# Substitutions in a minibinder against a Halorubrum PadR domain protein

The target is the transcription regulator PadR N-terminal domain-containing protein from Halorubrum.

Target sequence: MSSDSTTPTTDPETHRIRHTDLTMFQIDILAVCARLEASLGEVKGLAIKDGLEDVIGKPVNHGRLYPNLDELATKGLIEKGKIDDRSNSYRVTQEGFRVLDERRDHIARAIDGGA

Starting minibinder: DLREELLRTLRLYIRLMEEYRRLFEGSAFGEEYEDIFDRYRDKFRDIEEDLEEDDDDDDEFTEEEYEIFFRYLKRLFEEFFREVRELLEEERRQ

All structures here are computed models, and every verdict on binding is a prediction from them, not a measurement.

## Round 1: E64→N/R71→Y

Both substitutions fell in the binder's third helix, where E64 grazed target D21 and T23, and R71 formed a salt bridge with target E71. The variant was expected to be a far weaker binder than the starting design, which remained the current lead. It could not be placed reliably on the target. Tyrosine cannot supply arginine's positive charge, so the lost bridge was a possible cause, although the asparagine may also have contributed.

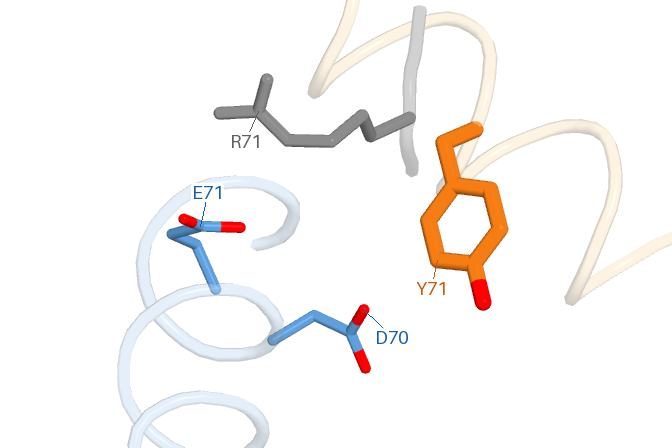
R71→Y beside target D70 and E71, with the old side chain in gray, the new one in orange and target residues in blue. Throughout, dashed lines are the polar contacts of just the one model drawn; the description keeps to bonds found in a majority of the models.

## Round 2: E65→K/R71→A

In the binder's third helix, E65 paired with target R64, and R71 with target E71. Replacing both was predicted to destabilize the complex severely, and no dependable binding mode emerged. Lysine would bring a positive charge toward the target's arginine, while alanine would leave the target's glutamate without its partner. Either could have accounted for the decline.

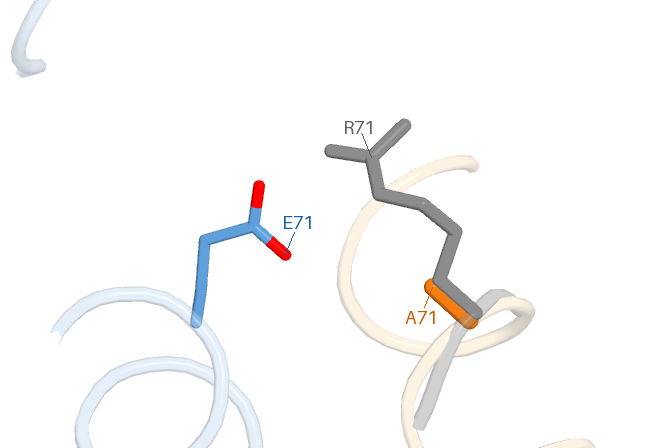
R71→A near target E71, with the variant superimposed on the earlier design's pose.

## Round 3: E64→L/Y72→W

Binder E64 lay at the fringe of target D21 and T23, while Y72, further along the third helix, rested against target Y66, P67 and D70. Predicted binding was essentially unchanged, and the current lead was kept. Tryptophan covered the same residues as tyrosine, and leucine only brushed target T23. The binder shifted, separating its F69 from target R64. The patch around target P67 apparently accepted a larger ring, with no evident gain.

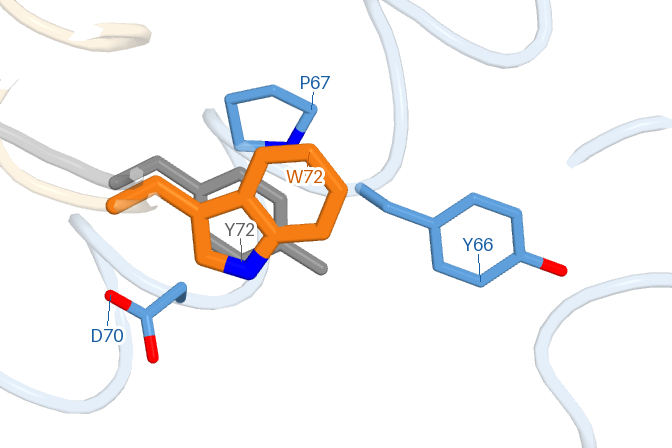
Y72→W with target Y66, P67 and D70.

## Round 4: F61→E

F61, in the loop before the binder's third helix, lay against target R64. Glutamate there was expected to hurt badly, and the model gave no trustworthy arrangement of the two proteins. An acid might seem a natural partner for arginine, but an aromatic ring offers it a broad, flat surface that glutamate lacks. The ring may also have anchored the loop, in a stretch already crowded with negative charge.

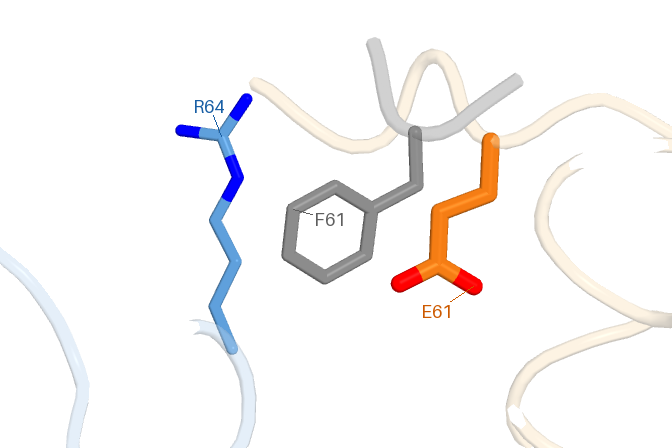
F61→E near target R64, with the variant overlaid on the earlier design's pose.

## Round 5: Y33→F/K43→L

Neither Y33 nor K43, both in the binder's second helix, had a persistent contact with the target. Together the substitutions were predicted to boost binding, and the variant became the current lead. The new residues also stayed clear of the target, but the binder repositioned and its F69 left target R64. The contacts did not explain the gain. More hydrophobic side chains may have altered how the binder's helices fitted together, though neither substitution was tried alone.

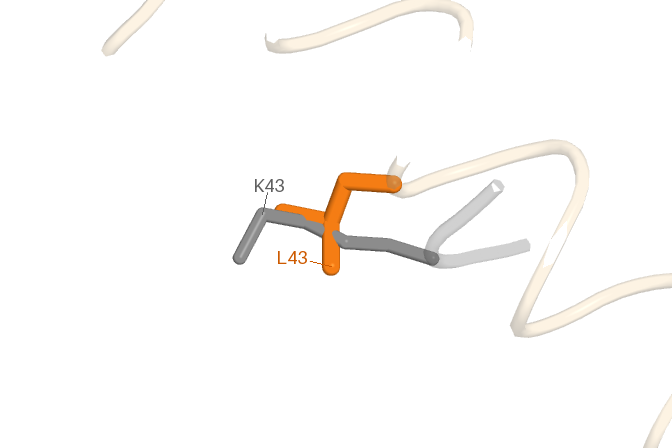
K43→L, with no target residue near enough to be drawn.

## Round 6: R75→S

In the current lead, R75 of the third helix formed salt bridges with target D70 and E71 and a hydrogen bond with target T74. The serine variant was expected to be a weaker binder and was set aside. Short and uncharged, serine made only glancing contact with target D70. In this pose, arginine's reach and charge probably helped hold the binder against the acidic patch.

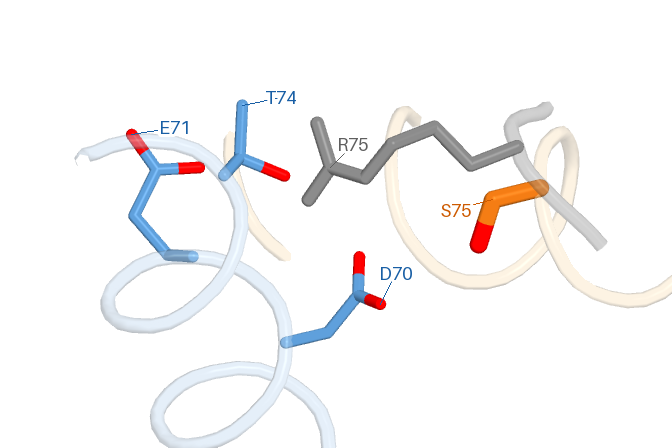
R75→S with target D70, E71 and T74.

## Round 7: R39→H/R75→Y

R39, in the binder's second helix, sat near the like-charged target K82, while R75 engaged target D70, E71 and T74. This pair was predicted to diminish binding. Histidine settled against target R86, but tyrosine merely skimmed target D70 and K80. The pose moved, bringing binder D50 against target N61 and G63, and binder R82 near target K82. The lost salt bridges and the new meeting of positive charges may have outweighed the added packing.

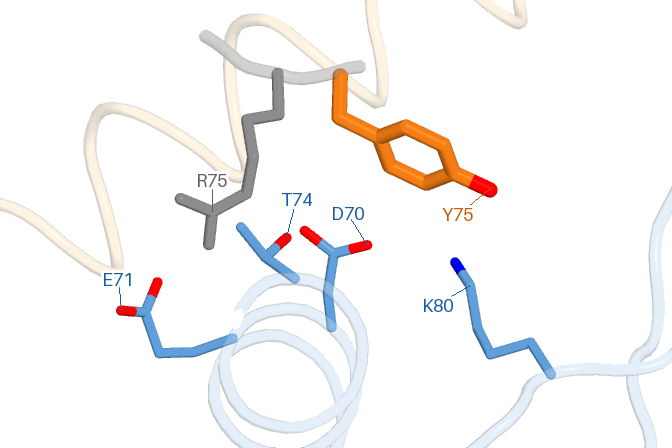
R75→Y with target D70, E71, T74 and K80.

## Round 8: R39→Y/I68→N

Binder R39 was again the residue near target K82, and I68, in the third helix, nestled against target P67, N68 and E71. The combination was expected to hurt greatly, and its position on the target was left uncertain. Asparagine would put a polar amide where isoleucine had covered the proline's nonpolar ring. That made it the likelier cause, although the round did not separate the substitutions.

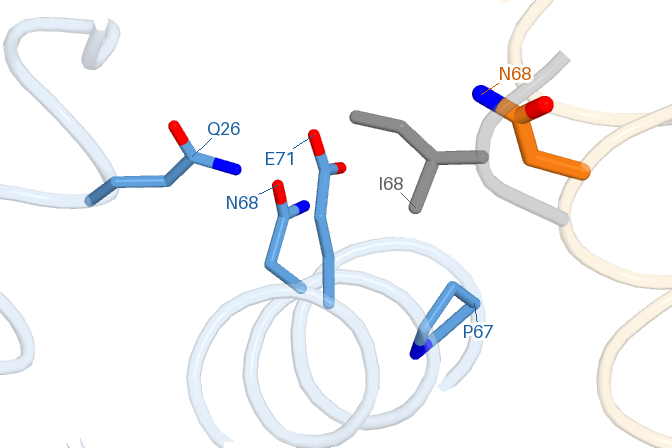
I68→N with target Q26, P67, N68 and E71.

## Round 9: E60→S/R71→M

Binder E60, a loop residue, had no lasting target contact, whereas R71 still paired with target E71. A sharp destabilization of the complex was predicted, with no reliable pose. Methionine preserves much of arginine's length but none of its charge. As in rounds 1 and 2, this suggested that the early designs relied on the bridge, but each time a second substitution had clouded the comparison.

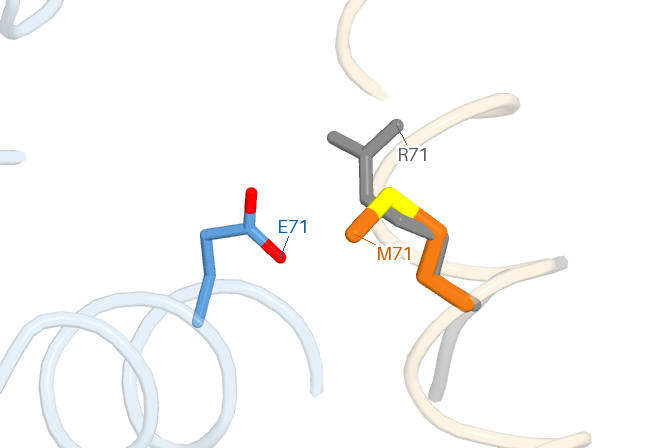
R71→M near target E71, with the variant placed on the earlier design's pose.

## Round 10: D50→Y

D50, in the binder's second helix, made only marginal contact with target H62. Tyrosine was expected to help, and this variant took over as the current lead. Its ring spread across target N61, G63 and R64, and the residue hydrogen-bonded to R64. Glycine leaves backbone exposed, which probably suited a flat aromatic side chain.

The interface also rearranged. Binder D46 met target H62, binder E53 hydrogen-bonded to target N61, and binder R75 pressed against target D70. Meanwhile, binder F61 and E65 let go of target R64, and binder F69 left target G63.

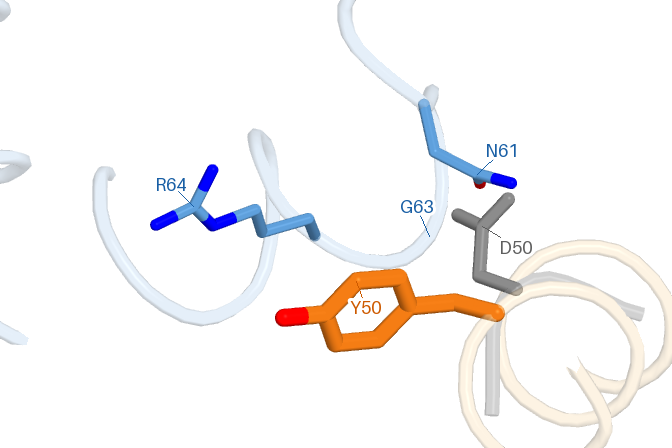
D50→Y with target N61, G63 and R64, the old binder being superimposed on the new pose.

## Round 11: R39→F

By now, R39 in the binder's second helix only grazed R86, on a target loop. Phenylalanine was predicted to stabilize the complex and was carried forward. The ring lay against target R86, which also gained a salt bridge with binder E83. Exchanging a like charge for an aromatic surface probably made room for the target's arginine to settle near the acid.

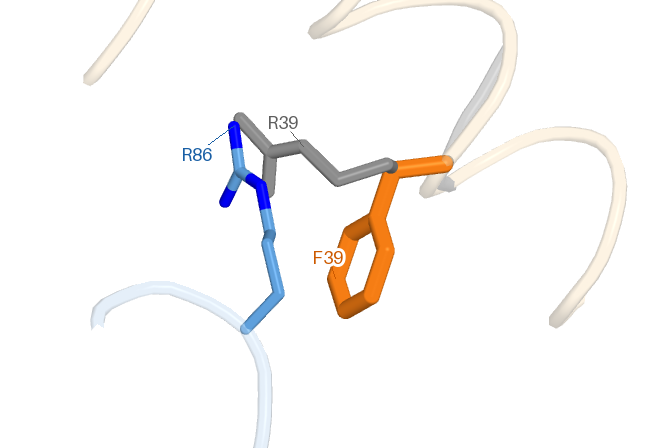
R39→F with target R86.

## Round 12: R71→Y/Y72→H

These neighbors in the binder's third helix had different roles, with R71 bridging to target E71 and Y72 covering target Y66, P67 and D70. The variant was expected to be a weaker binder than the current lead. Tyrosine at 71 found no steady partner. Histidine kept the contacts of position 72 and added a hydrogen bond to target D70. That bond apparently could not offset the lost bridge, the smaller and more polar ring, or both.

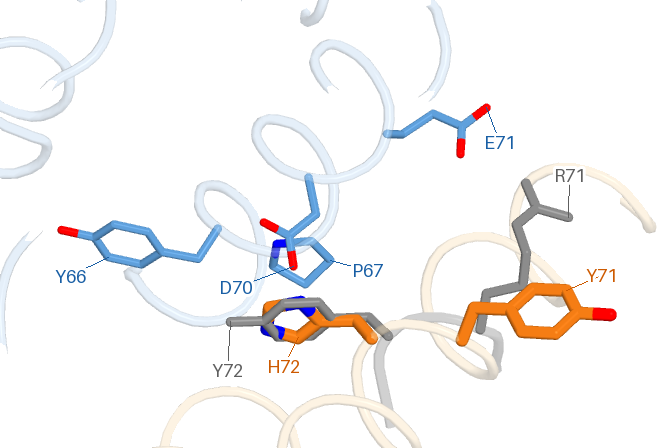
Y72→H and R71→Y with target Y66, P67, D70 and E71.

## Round 13: F39→Y/I47→T

In the binder's second helix, F39 rested on target R86, and I47 on target G63 and P67. The substitutions were expected neither to help nor to hurt appreciably, so they were not retained. Tyrosine preserved the contact with target R86, suggesting that either ring would serve. Threonine gave up isoleucine's packing but hydrogen-bonded to the backbone of target G63, perhaps a roughly even exchange.

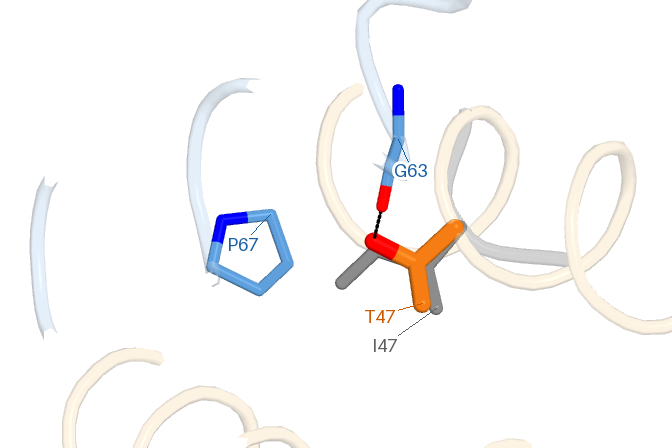
I47→T with target G63 and P67.

## Round 14: I47→V/R75→N

Binder I47 touched target G63 and P67, while R75 lay against target D70 and formed a salt bridge with it. A boost in binding was predicted, making this variant the current lead. Valine kept only the contact with target G63, and asparagine had no consistent partner, so the contacts did not account for the gain.

Replacing R75 had accompanied declines in rounds 6 and 7, but the pose had since changed, and the arginine no longer bridged to target E71. It may have become dispensable, while the smaller valine may have fitted better against the glycine. Neither could be credited alone.

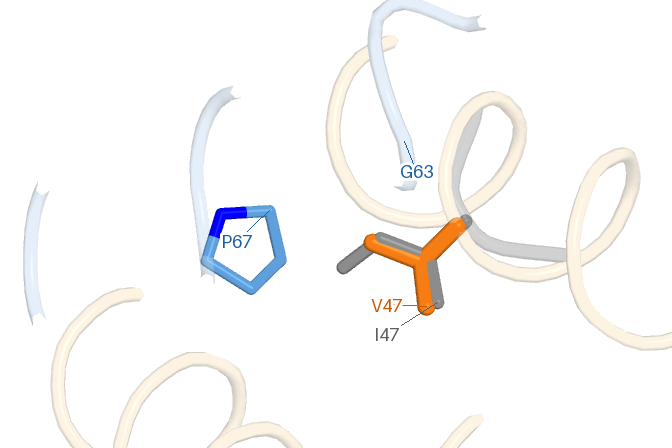
I47→V with target G63 and P67.

## Round 15: L23→F

L23 belonged to the binder's first helix and made no regular contact with the target. Predicted binding stayed about level, and the current lead stood. Phenylalanine likewise remained out of contact, so its extra bulk presumably had little bearing on the interface.

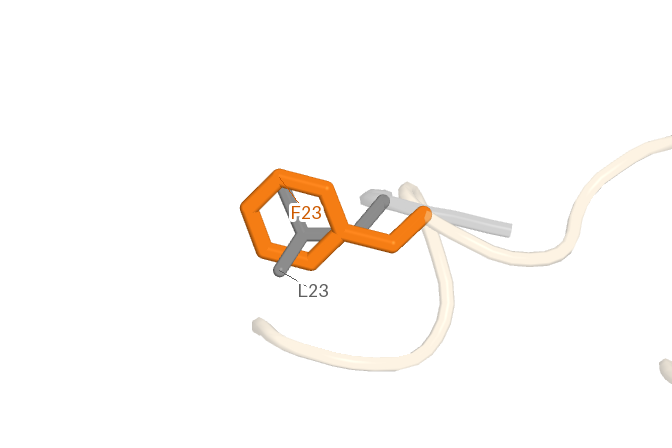
L23→F, with no target residue within drawing range.

## Round 16: F69→Y

F69, in the binder's third helix, sat against target P67. The tyrosine variant was expected to bind about as well and was not adopted. It retained the proline contact and added a hydrogen bond to target N68. A hydroxyl must give up bonds with water to form such an interaction, which may explain the lack of net benefit.

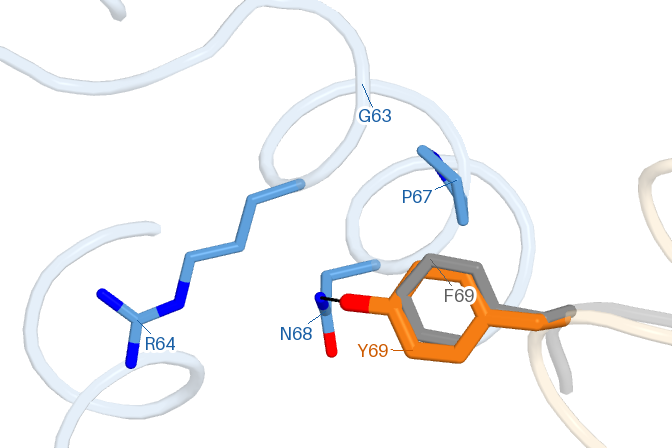
F69→Y with target G63, R64, P67 and N68.

## Round 17: E67→R

Although it was in the third helix, binder E67 had no sustained target contact. Reversing its charge was predicted to leave the complex about as stable, and the current lead was unchanged. Arginine found no partner either, while binder E64 came near the like-charged target E71. Adding positive charge near an acidic patch seemed to offer little without a direct pairing.

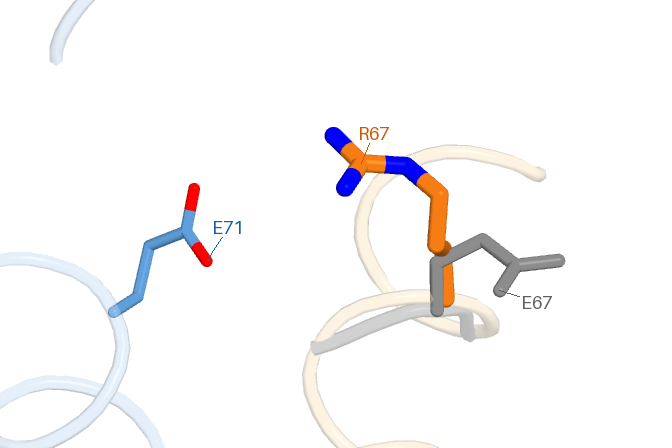
E67→R with target E71.

## Round 18: L16→E/R71→E

L16, in the binder's first helix, was out of contact with the target, and binder R71 still held its salt bridge with target E71. No appreciable change in binding was predicted, and the pair was not kept. Neither new glutamate engaged the target steadily, and binder E64 again approached target E71.

Tolerance of a charge reversal contrasted with the earlier results at position 71. The interface built around binder Y50 and F39 may have depended less on that bridge. If so, histidine at 72 could have contributed to the decline in round 12.

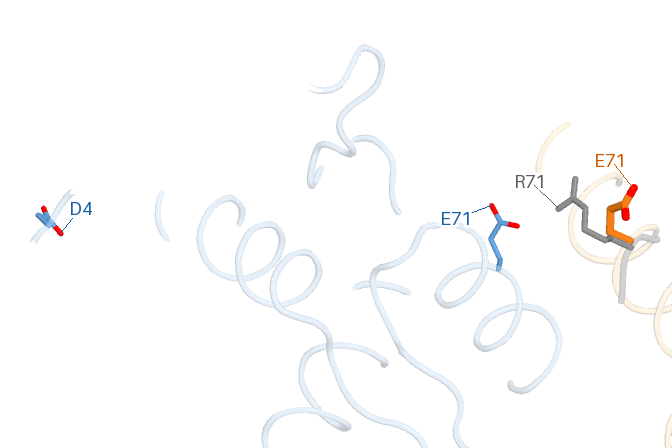
R71→E with target D4 and E71.

## Round 19: T62→S/E67→R

Neither T62, in the binder's loop, nor E67, in its third helix, was in steady contact with the target. The variant was expected to be neither stronger nor weaker to any real degree, leaving the current lead in place. Both new residues remained unengaged, and binder E64 lay near target E71, as in round 17. The conservative loop substitution appeared to add nothing.

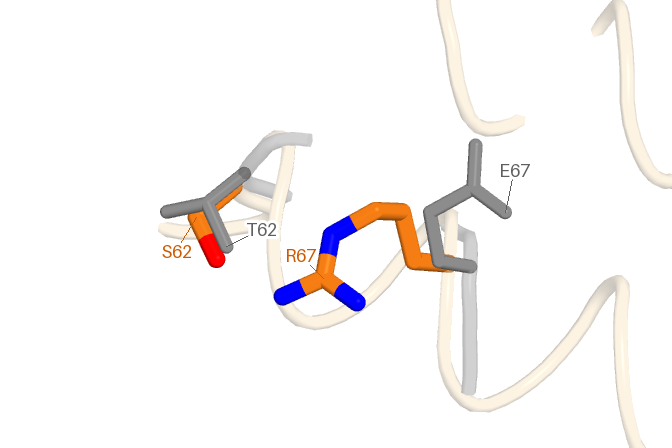
E67→R and T62→S, with no target residue close enough to appear.

## The final design and what the target favors

The best design was the lead from round 14, carrying Y33→F/R39→F/K43→L/I47→V/D50→Y/R75→N. It was expected to be a far stronger binder than the starting design, and its interface was modeled with confidence.

Final minibinder: DLREELLRTLRLYIRLMEEYRRLFEGSAFGEEFEDIFDFYRDLFRDVEEYLEEDDDDDDEFTEEEYEIFFRYLKNLFEEFFREVRELLEEERRQ

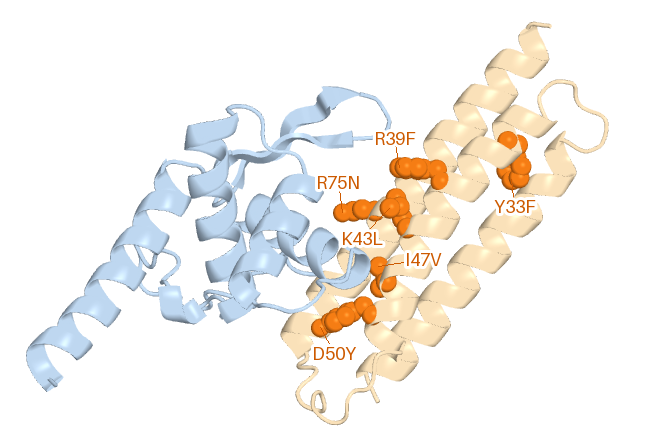
The final complex, with the target in pale blue, the binder in pale orange and side chains differing from the start as orange spheres.

The predictions favored close, largely nonpolar packing along the target helix running from H62 to E71. On the binder's second helix, this meant tyrosine at 50 across target N61, G63 and R64, a compact residue such as valine at 47 over target G63, and D46 beside target H62. On the third helix, binder I68 and aromatic rings at 69 and 72 surrounded target P67. Target R86 provided a separate foothold, best served by phenylalanine or tyrosine at binder position 39, with binder E83 supplying the opposite charge. The F33/L43 pair was also favored, despite making no steady contact.

Salt bridges mattered according to the pose. Binder R71 opposite target E71 remained a sensible choice, though it was replaceable in the final background, and R75 was absent from the best design. The predictions argued against glutamate at binder position 61, at least in the starting pose, and against arginine at 39 facing target R86. Less certainly, they disfavored a polar residue at binder position 68 or histidine at 72. Extra hydrogen bonds and unpaired charges brought no clear advantage by themselves, whereas both single substitutions predicted to help placed an aromatic ring against a target arginine.